Client: My target is bacterioferritin from Bacillota: MDQEDLIRRLNWFYSLEMNQVELYKVQSKQFKDHYAGQVFERVAAIEQSHVDNVAARITSLGAKPTLLGEVVSPILGMSLGNLMSLTGLERTLQLNMELERKAMSDYKKLIEDLVAGGEDPGGDLCSQLKDNFVDEHLHTALFDTLRENLMEDKIETL

The starting design is a 68-residue minibinder: NTRIAELKAALAGAEAFLRFFFDDGDDGDDYDDDDDSDGSIKFATELLEELEEEVEKKIKKLEEEEEQ

Folding the sequences together gives this model.
């Protein structure tokens, strides 16, 4: 993978993670009286650390972190988050699980492509991307557990 | 009709987000190497349809309030 391709791939994550931060911030406010609201706030802070470490990597390669394409803006995540209030907590958790699964898949693919291109799998870049991947996996499991608890409560009241 | 315009803008933003996030394999290479690639696109499509319905309900309610 040449450096311009790597910068493009990292700007994808920069854009995606920024939108996740804004989405989860809106959700934390929507559900501030529920335990899930606390979870969304913590996850937003962790996704901000991903934005920061991806941006730092782009800068170290001599580029400027940029949002990709005509469609990328933190406003998109805010817009989706605002509308999800019309659907409720269970659908919100389902959305978040799907976003985290997609992010996991994308991180895995980038790591695989880097290693196939000769990058050291134990080097700083791959280690950082693996840390981000593990965070997405933890978030997926956490959202899944929260969603399951909601559905079990409904089943138990029948 | 500022509130209606805001809802329509939010729906457009939600659609753009979902397409950006889930529809990035548009060169004919879907998520076929993952077990849930077809399910992720289906999820996004169904969610957007649900949001469109909820926004339309909200707009109709606002239009009824403005008839007064």
């Amino acid at each position: 993978m040449d450096q311009e391709d790597l910068i493009r791939r990292l700007n994808w994550f920069y854009s995606l993670e920024m939108n996740q931060v804004e989405l989860y911030k809106v959700q934390s406010k929507q559900f501030k009286d529920h335990y899930a609201g606390q979870v969304f706030e913590r996850v937003a802070a962790i996704e901000q650390s991903h934005v920061d470490n991806v941006a730092a990597r782009i800068t170290s390669l001599g580029a400027k972190p940029t949002l990709l394409g005509e469609v990328v803006s933190p406003i998109l995540g805010m817009s989706l988050g605002n509308l999800m209030s019309l659907t409720g907590l269970e659908r919100t958790l389902q959305l978040n699980m799907e976003l985290e699964r997609k992010a996991m898949s994308d991180y895995k693919k980038l790591i695989e492509d880097l290693v196939a291109g000769g990058e050291d799998p134990g080097g700083d870049l791959c280690s950082q991307l693996k840390d981000n991947f593990v965070d997405e996996h933890l978030h997926t499991a956490l959202f899944d557990t929260l969603r399951e608890n909601l559905m079990e409560d409904k089943i138990e009241t029948l | 009709n500022t509130r209606i315009a805001e809802l329509k803008a939010a729906l457009a933003g939600a659609e753009a987000f979902l397409r950006f996030f889930f529809d990035d394999g548009d060169d004919g290479d879907d998520y076929d190497d993952d077990d849930d690639s077809d399910g992720s696109i289906k999820f996004a499509t169904e969610l957007l349809e649900e949001l469109e319905e909820e926004v339309e309900k909200k707009i109709k309610k606002l239009e009824e309030e403005e008839e007064q």

How does it sit?

Consultant: Every structure and outcome here is computed rather than measured. The binder's first helix lays Phe17 among target Asn19, Leu76, Leu80 and Leu99, while its Phe20, Phe21 and Phe22 span the target from Trp12 to Lys102. On the second helix, Phe43, Leu47 and Leu51 cover target Leu95, Met84 and Leu83, and binder Glu50 forms a salt bridge with target Arg91.

Client: What happens with the binder mutations A16K, F22D, D34N and E54M?

Consultant: Predicted affinity is lower. Binder Phe22 rests against target Glu98, Leu99 and Lys102, whereas aspartate finds no lasting partner. Losing that ring is a plausible cost, though binder Lys16 also sits more loosely on target Leu76 than alanine does.

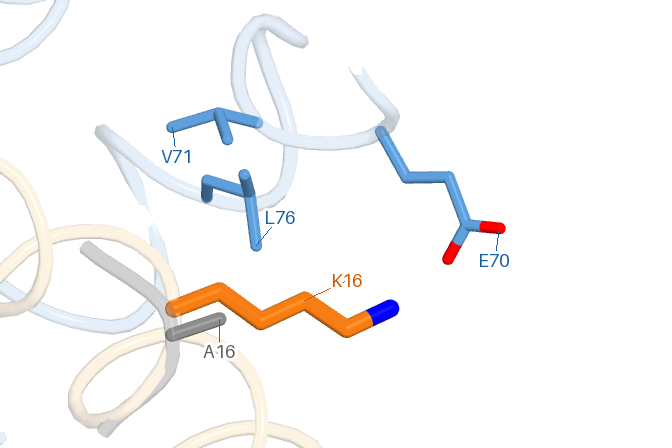
A16K is shown with the old side chain gray, the new one orange, and target Glu70, Val71 and Leu76 blue. In every panel, a dashed line is a polar contact in that particular model; some don't hold up in repeat predictions, and the text doesn't count them.

Client: And F17V with F43L?

Consultant: The pair is predicted to be severely damaging, with no reliable placement on the target. Each helix trades an aromatic ring for a smaller side chain, probably underfilling the leucine-rich interface.

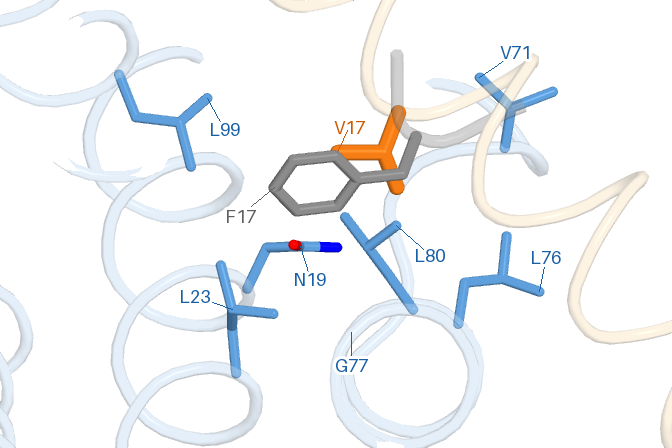
F17V is shown with target Asn19, Leu76, Leu80 and Leu99.

Client: What about G13V, F17S, F21V and E50H?

Consultant: This candidate greatly underperforms in silico, and its position is uncertain. Serine is a poor substitute for binder Phe17 among leucines, and the charged partner of target Arg91 disappears too; either could matter.

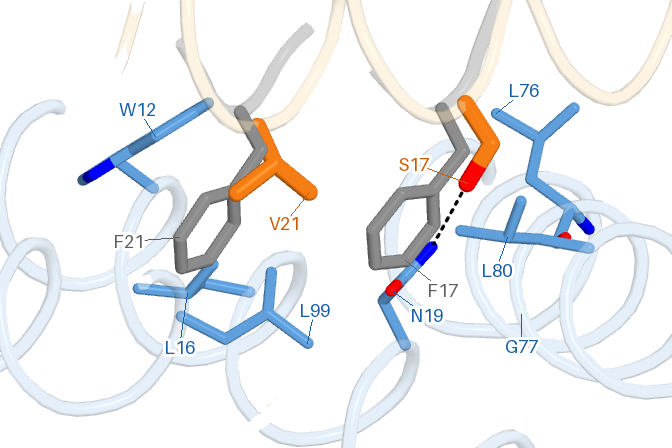
F17S and F21V appear with target Leu16, Leu76 and Leu99.

Client: How do A10Q, F17H, F20L and V55M fare?

Consultant: Predicted affinity is far lower, without a dependable pose. Histidine keeps a ring at binder position 17 but adds polarity, and leucine may cover target Trp12 less well than binder Phe20 does.

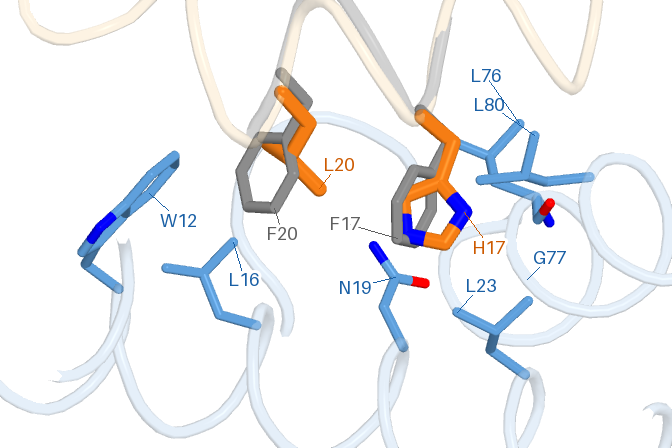
F17H and F20L appear with target Trp12, Asn19 and Leu76.

Client: And G13K, A14L, L18P and Y31R?

Consultant: They are predicted to be very damaging, and no clear complex emerges. Binder Ala14 and Leu18 both face target Leu80. Enlarging the former may crowd it, while proline at the latter probably disrupts the helix.

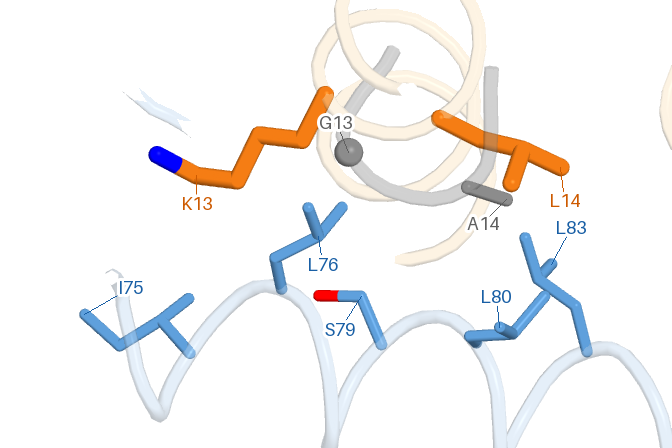
A14L and G13K are shown with target Leu76, Ser79 and Leu80.

Client: What of A16L, F17M, Y31K and D36E?

Consultant: The candidate underperforms in silico. Binder Met17 retains most of phenylalanine's neighbors, but binder Phe20 shifts away from target Ser15, Leu16 and Val72. A flexible hydrophobic chain may only partly replace the ring.

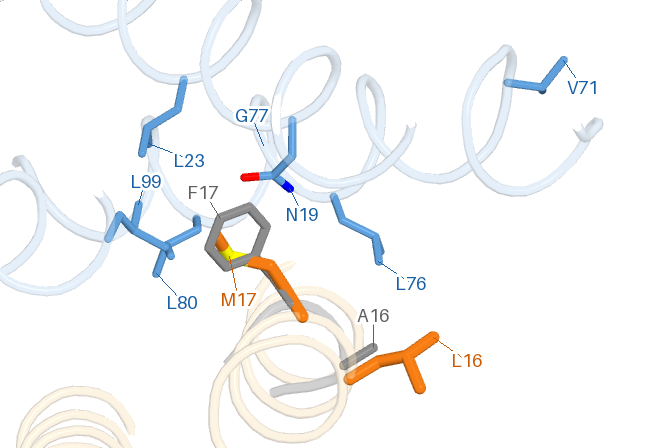
F17M and A16L appear with target Asn19, Leu76 and Leu80.

Client: And F21L, F22N, D24W and E46W?

Consultant: Predicted affinity is much lower, and the placement is unresolved. The binder loses rings that face target Leu99 and gains bulky tryptophans in its loop and second helix, so the cause is unclear.

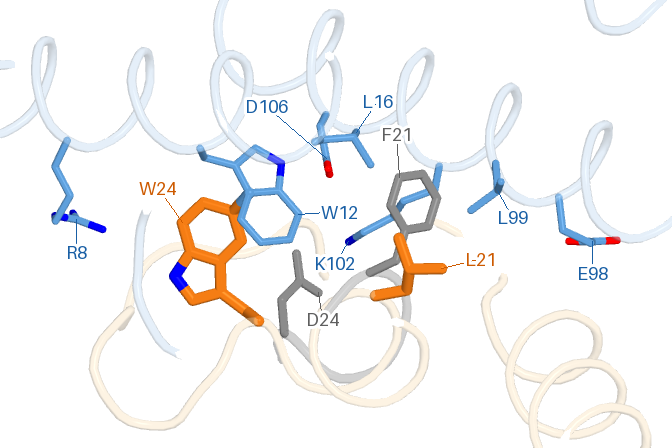
F21L and D24W are shown with target Trp12, Leu16 and Lys102.

Client: What about A10N with F21A?

Consultant: This pair is predicted to be advantageous and becomes the best design so far. Binder Asn10 keeps alanine's contact with target Leu83 and adds a hydrogen bond to target Ser79. Binder Ala21 gives up most of the ring's packing, but binder Phe17 now reaches target Leu16. The new bond, the extra room or both could be responsible.

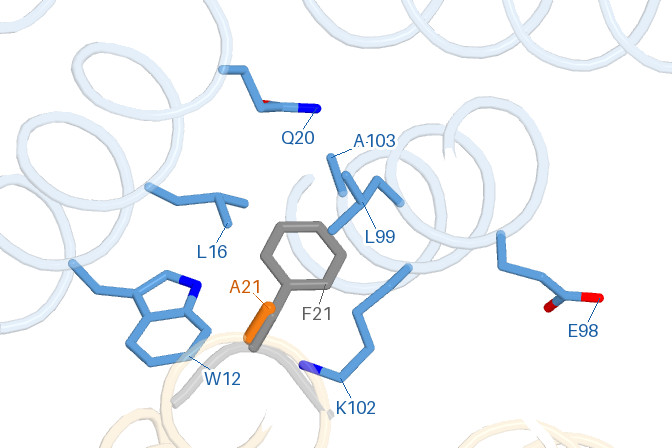
F21A appears with target Trp12, Leu16, Leu99 and Lys102.

Client: Building on that, what do L18P and F22L do?

Consultant: They are predicted to be highly damaging, leaving no trustworthy pose. Proline again removes a backbone hydrogen-bond donor from the first helix, which may obscure any effect of shrinking binder Phe22.

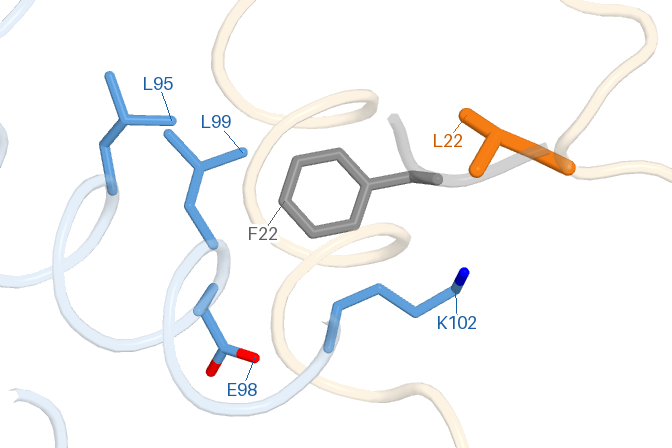
F22L is overlaid on the earlier pose with target Leu95, Glu98, Leu99 and Lys102.

Client: And A21R, L47G, E50Q and E54F?

Consultant: Predicted affinity is far lower. Binder Arg21 gains hydrogen bonds to target Gln20 and the Leu99 backbone. However, binder Gly47 abandons target Met84 and Leu95, and the salt bridge to Arg91 and the bond to Ser79 vanish. Those losses seem to outweigh the gains.

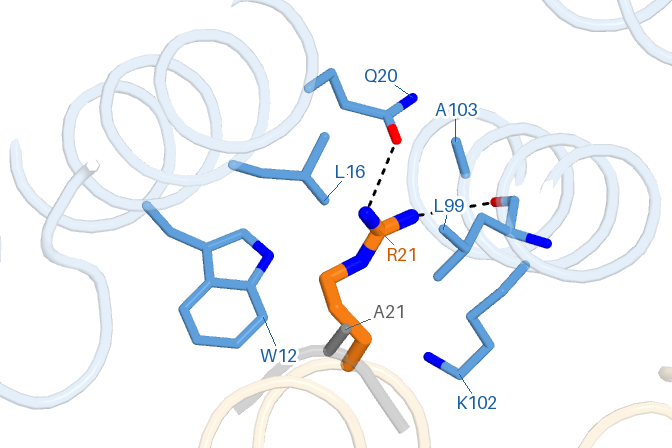
A21R is shown with target Gln20, Leu99 and Lys102.

Client: How about F17R, D29E, F43S and E50K?

Consultant: This candidate underperforms badly in silico and has no settled position. The likely problems are a charge among target leucines, a missing ring over target Leu95, and lysine facing the similarly positive target Arg91.

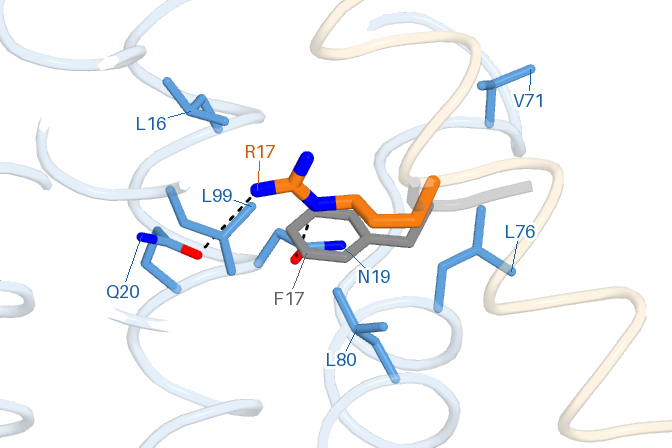
F17R appears with target Leu16, Leu76, Leu80 and Leu99.

Client: And F22Y with E54D?

Consultant: Predicted affinity is lower. Binder Tyr22 swaps packing against target Glu98 for a hydrogen bond to its backbone, while binder Asp54 still meets target Leu86. Burying a hydroxyl may carry a cost, but the contacts give no clear explanation.

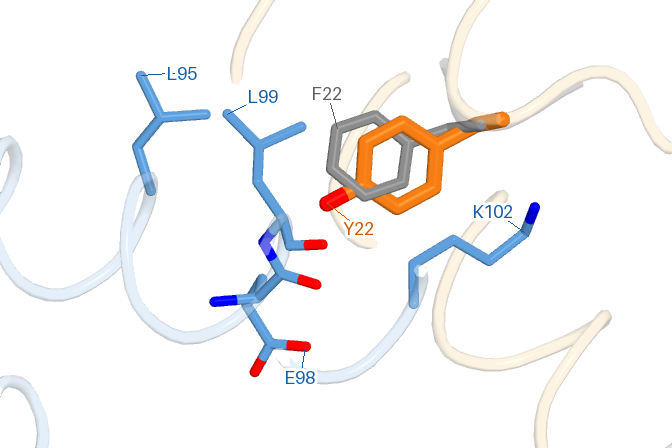
F22Y is shown with target Glu98, Leu99 and Lys102.

Client: What about L18F and L51I?

Consultant: Together they are predicted to be strongly damaging. Binder Phe18 stays on target Leu80, but binder Ile51 loses target Met84, and the bond to target Ser79 goes. Shape may matter here, although these modest shifts hardly explain so large a drop.

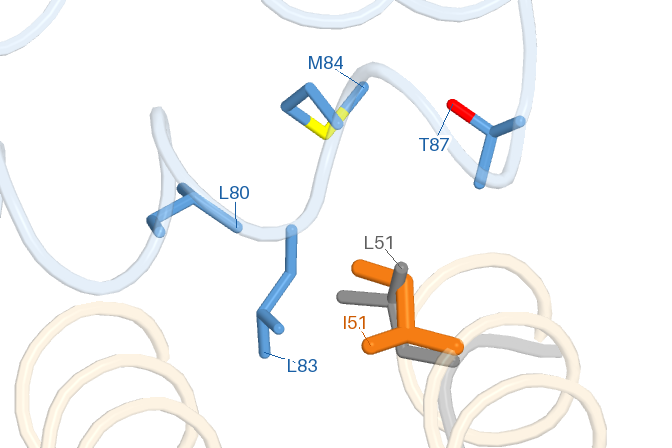
L51I appears with target Leu83 and Met84.

Client: And N10F with E50L?

Consultant: Predicted affinity is much lower, with no credible arrangement. The new hydrophobic side chains cannot reproduce the hydrogen bond to target Ser79 or the salt bridge to target Arg91, which may help align the helices.

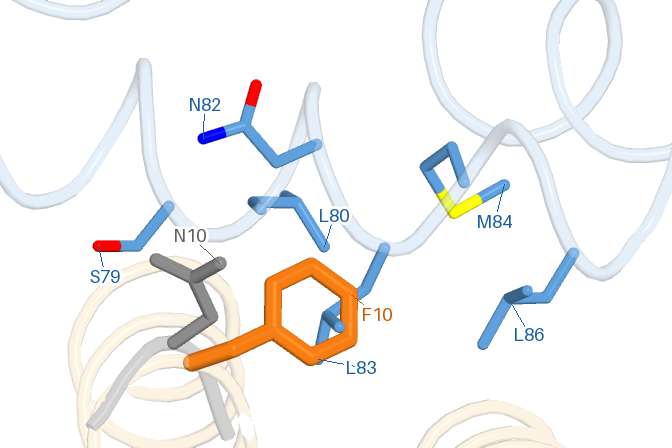
N10F is overlaid on the earlier pose with target Ser79, Asn82 and Leu83.

Client: How do A16L, D23G, D36E and S40F fare?

Consultant: This candidate outperforms in silico, so its mutations join the best design so far. Where binder Ser40 only grazes target Glu98, phenylalanine lies against target Arg101 and Lys102, whose long side chains offer nonpolar surface. Binder Glu36 gains a hydrogen bond to target Ser105, and binder Leu16 settles onto target Glu70 and Leu76. The loop's Gly23 stays off the target. A16L and D36E also occur in an earlier underperforming candidate, and no single mutation can be credited.

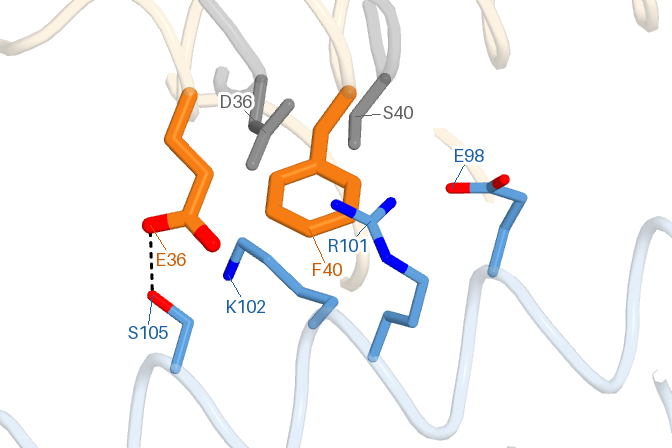
S40F and D36E appear with target Glu98, Arg101, Lys102 and Ser105.

Client: From there, what about L7G, L11M, F20V and F43R?

Consultant: They are predicted to be very damaging, and the pose is unreliable. Valine probably cannot match binder Phe20's reach across target Trp12 and Leu16, while arginine brings charge beside target Leu95.

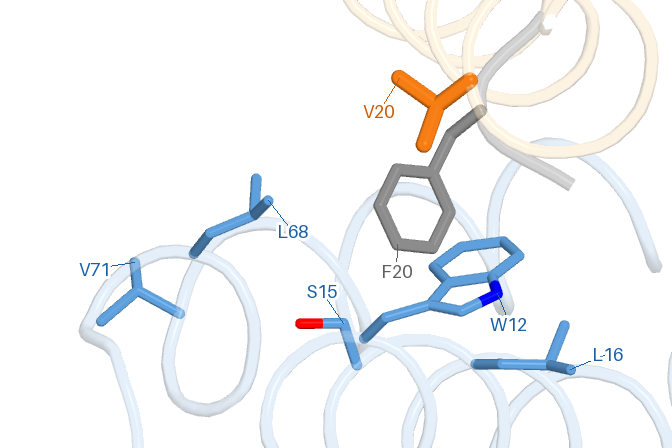
F20V is shown with target Trp12, Ser15, Leu16 and Val71.

Client: And L11A, E36K, L47P and L51H?

Consultant: The candidate heavily underperforms in silico, without a convincing placement. It removes binder leucines covering target Leu83 and Met84, and proline probably distorts the second helix.

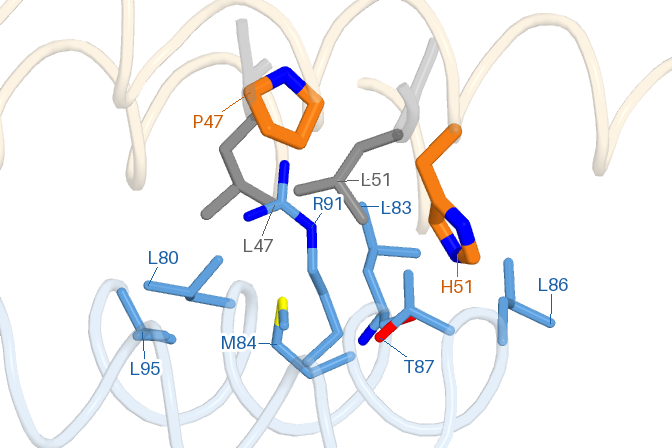
L51H and L47P are overlaid on the earlier pose with target Leu83, Met84 and Leu95.

Client: Which design is best overall?

Consultant: The one carrying A10N, A16L, F21A, D23G, D36E and S40F. Its interface is confidently modelled, and its predicted affinity is far higher than the starting design's: NTRIAELKANLAGAELFLRFAFGDGDDGDDYDDDDESDGFIKFATELLEELEEEVEKKIKKLEEEEEQ

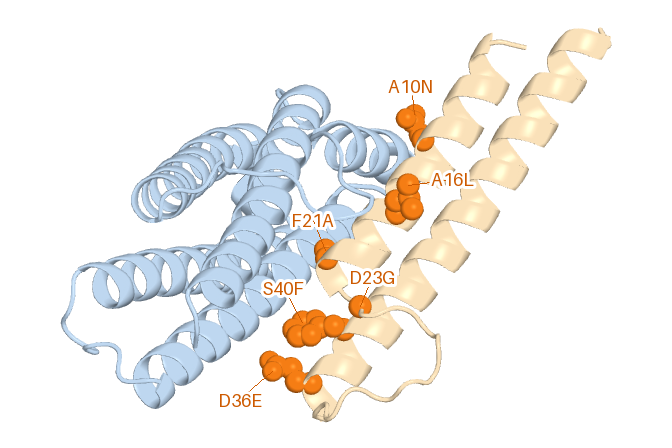
The final complex shows the target pale blue, the binder pale orange, and side chains that differ from the start as orange spheres.

Client: So what does this target want from a binder?

Consultant: The mutations come in groups, so individual roles are inferred. The predictions favor phenylalanine at binder positions 17, 20, 22 and 43, covering the target's leucine-rich face and Trp12, and leucine at 11, 18, 47 and 51, against target Leu80, Leu83 and Met84.

Around that core, they favor polar partners: binder Asn10 for target Ser79, Glu36 for target Ser105, and Glu50 for target Arg91. The preferred binder also has a small residue at 21, leucine at 16 and an aromatic ring at 40. The predictions argue against proline in either helix, smaller or charged replacements for the core rings, and giving up hydrophobic packing to gain hydrogen bonds.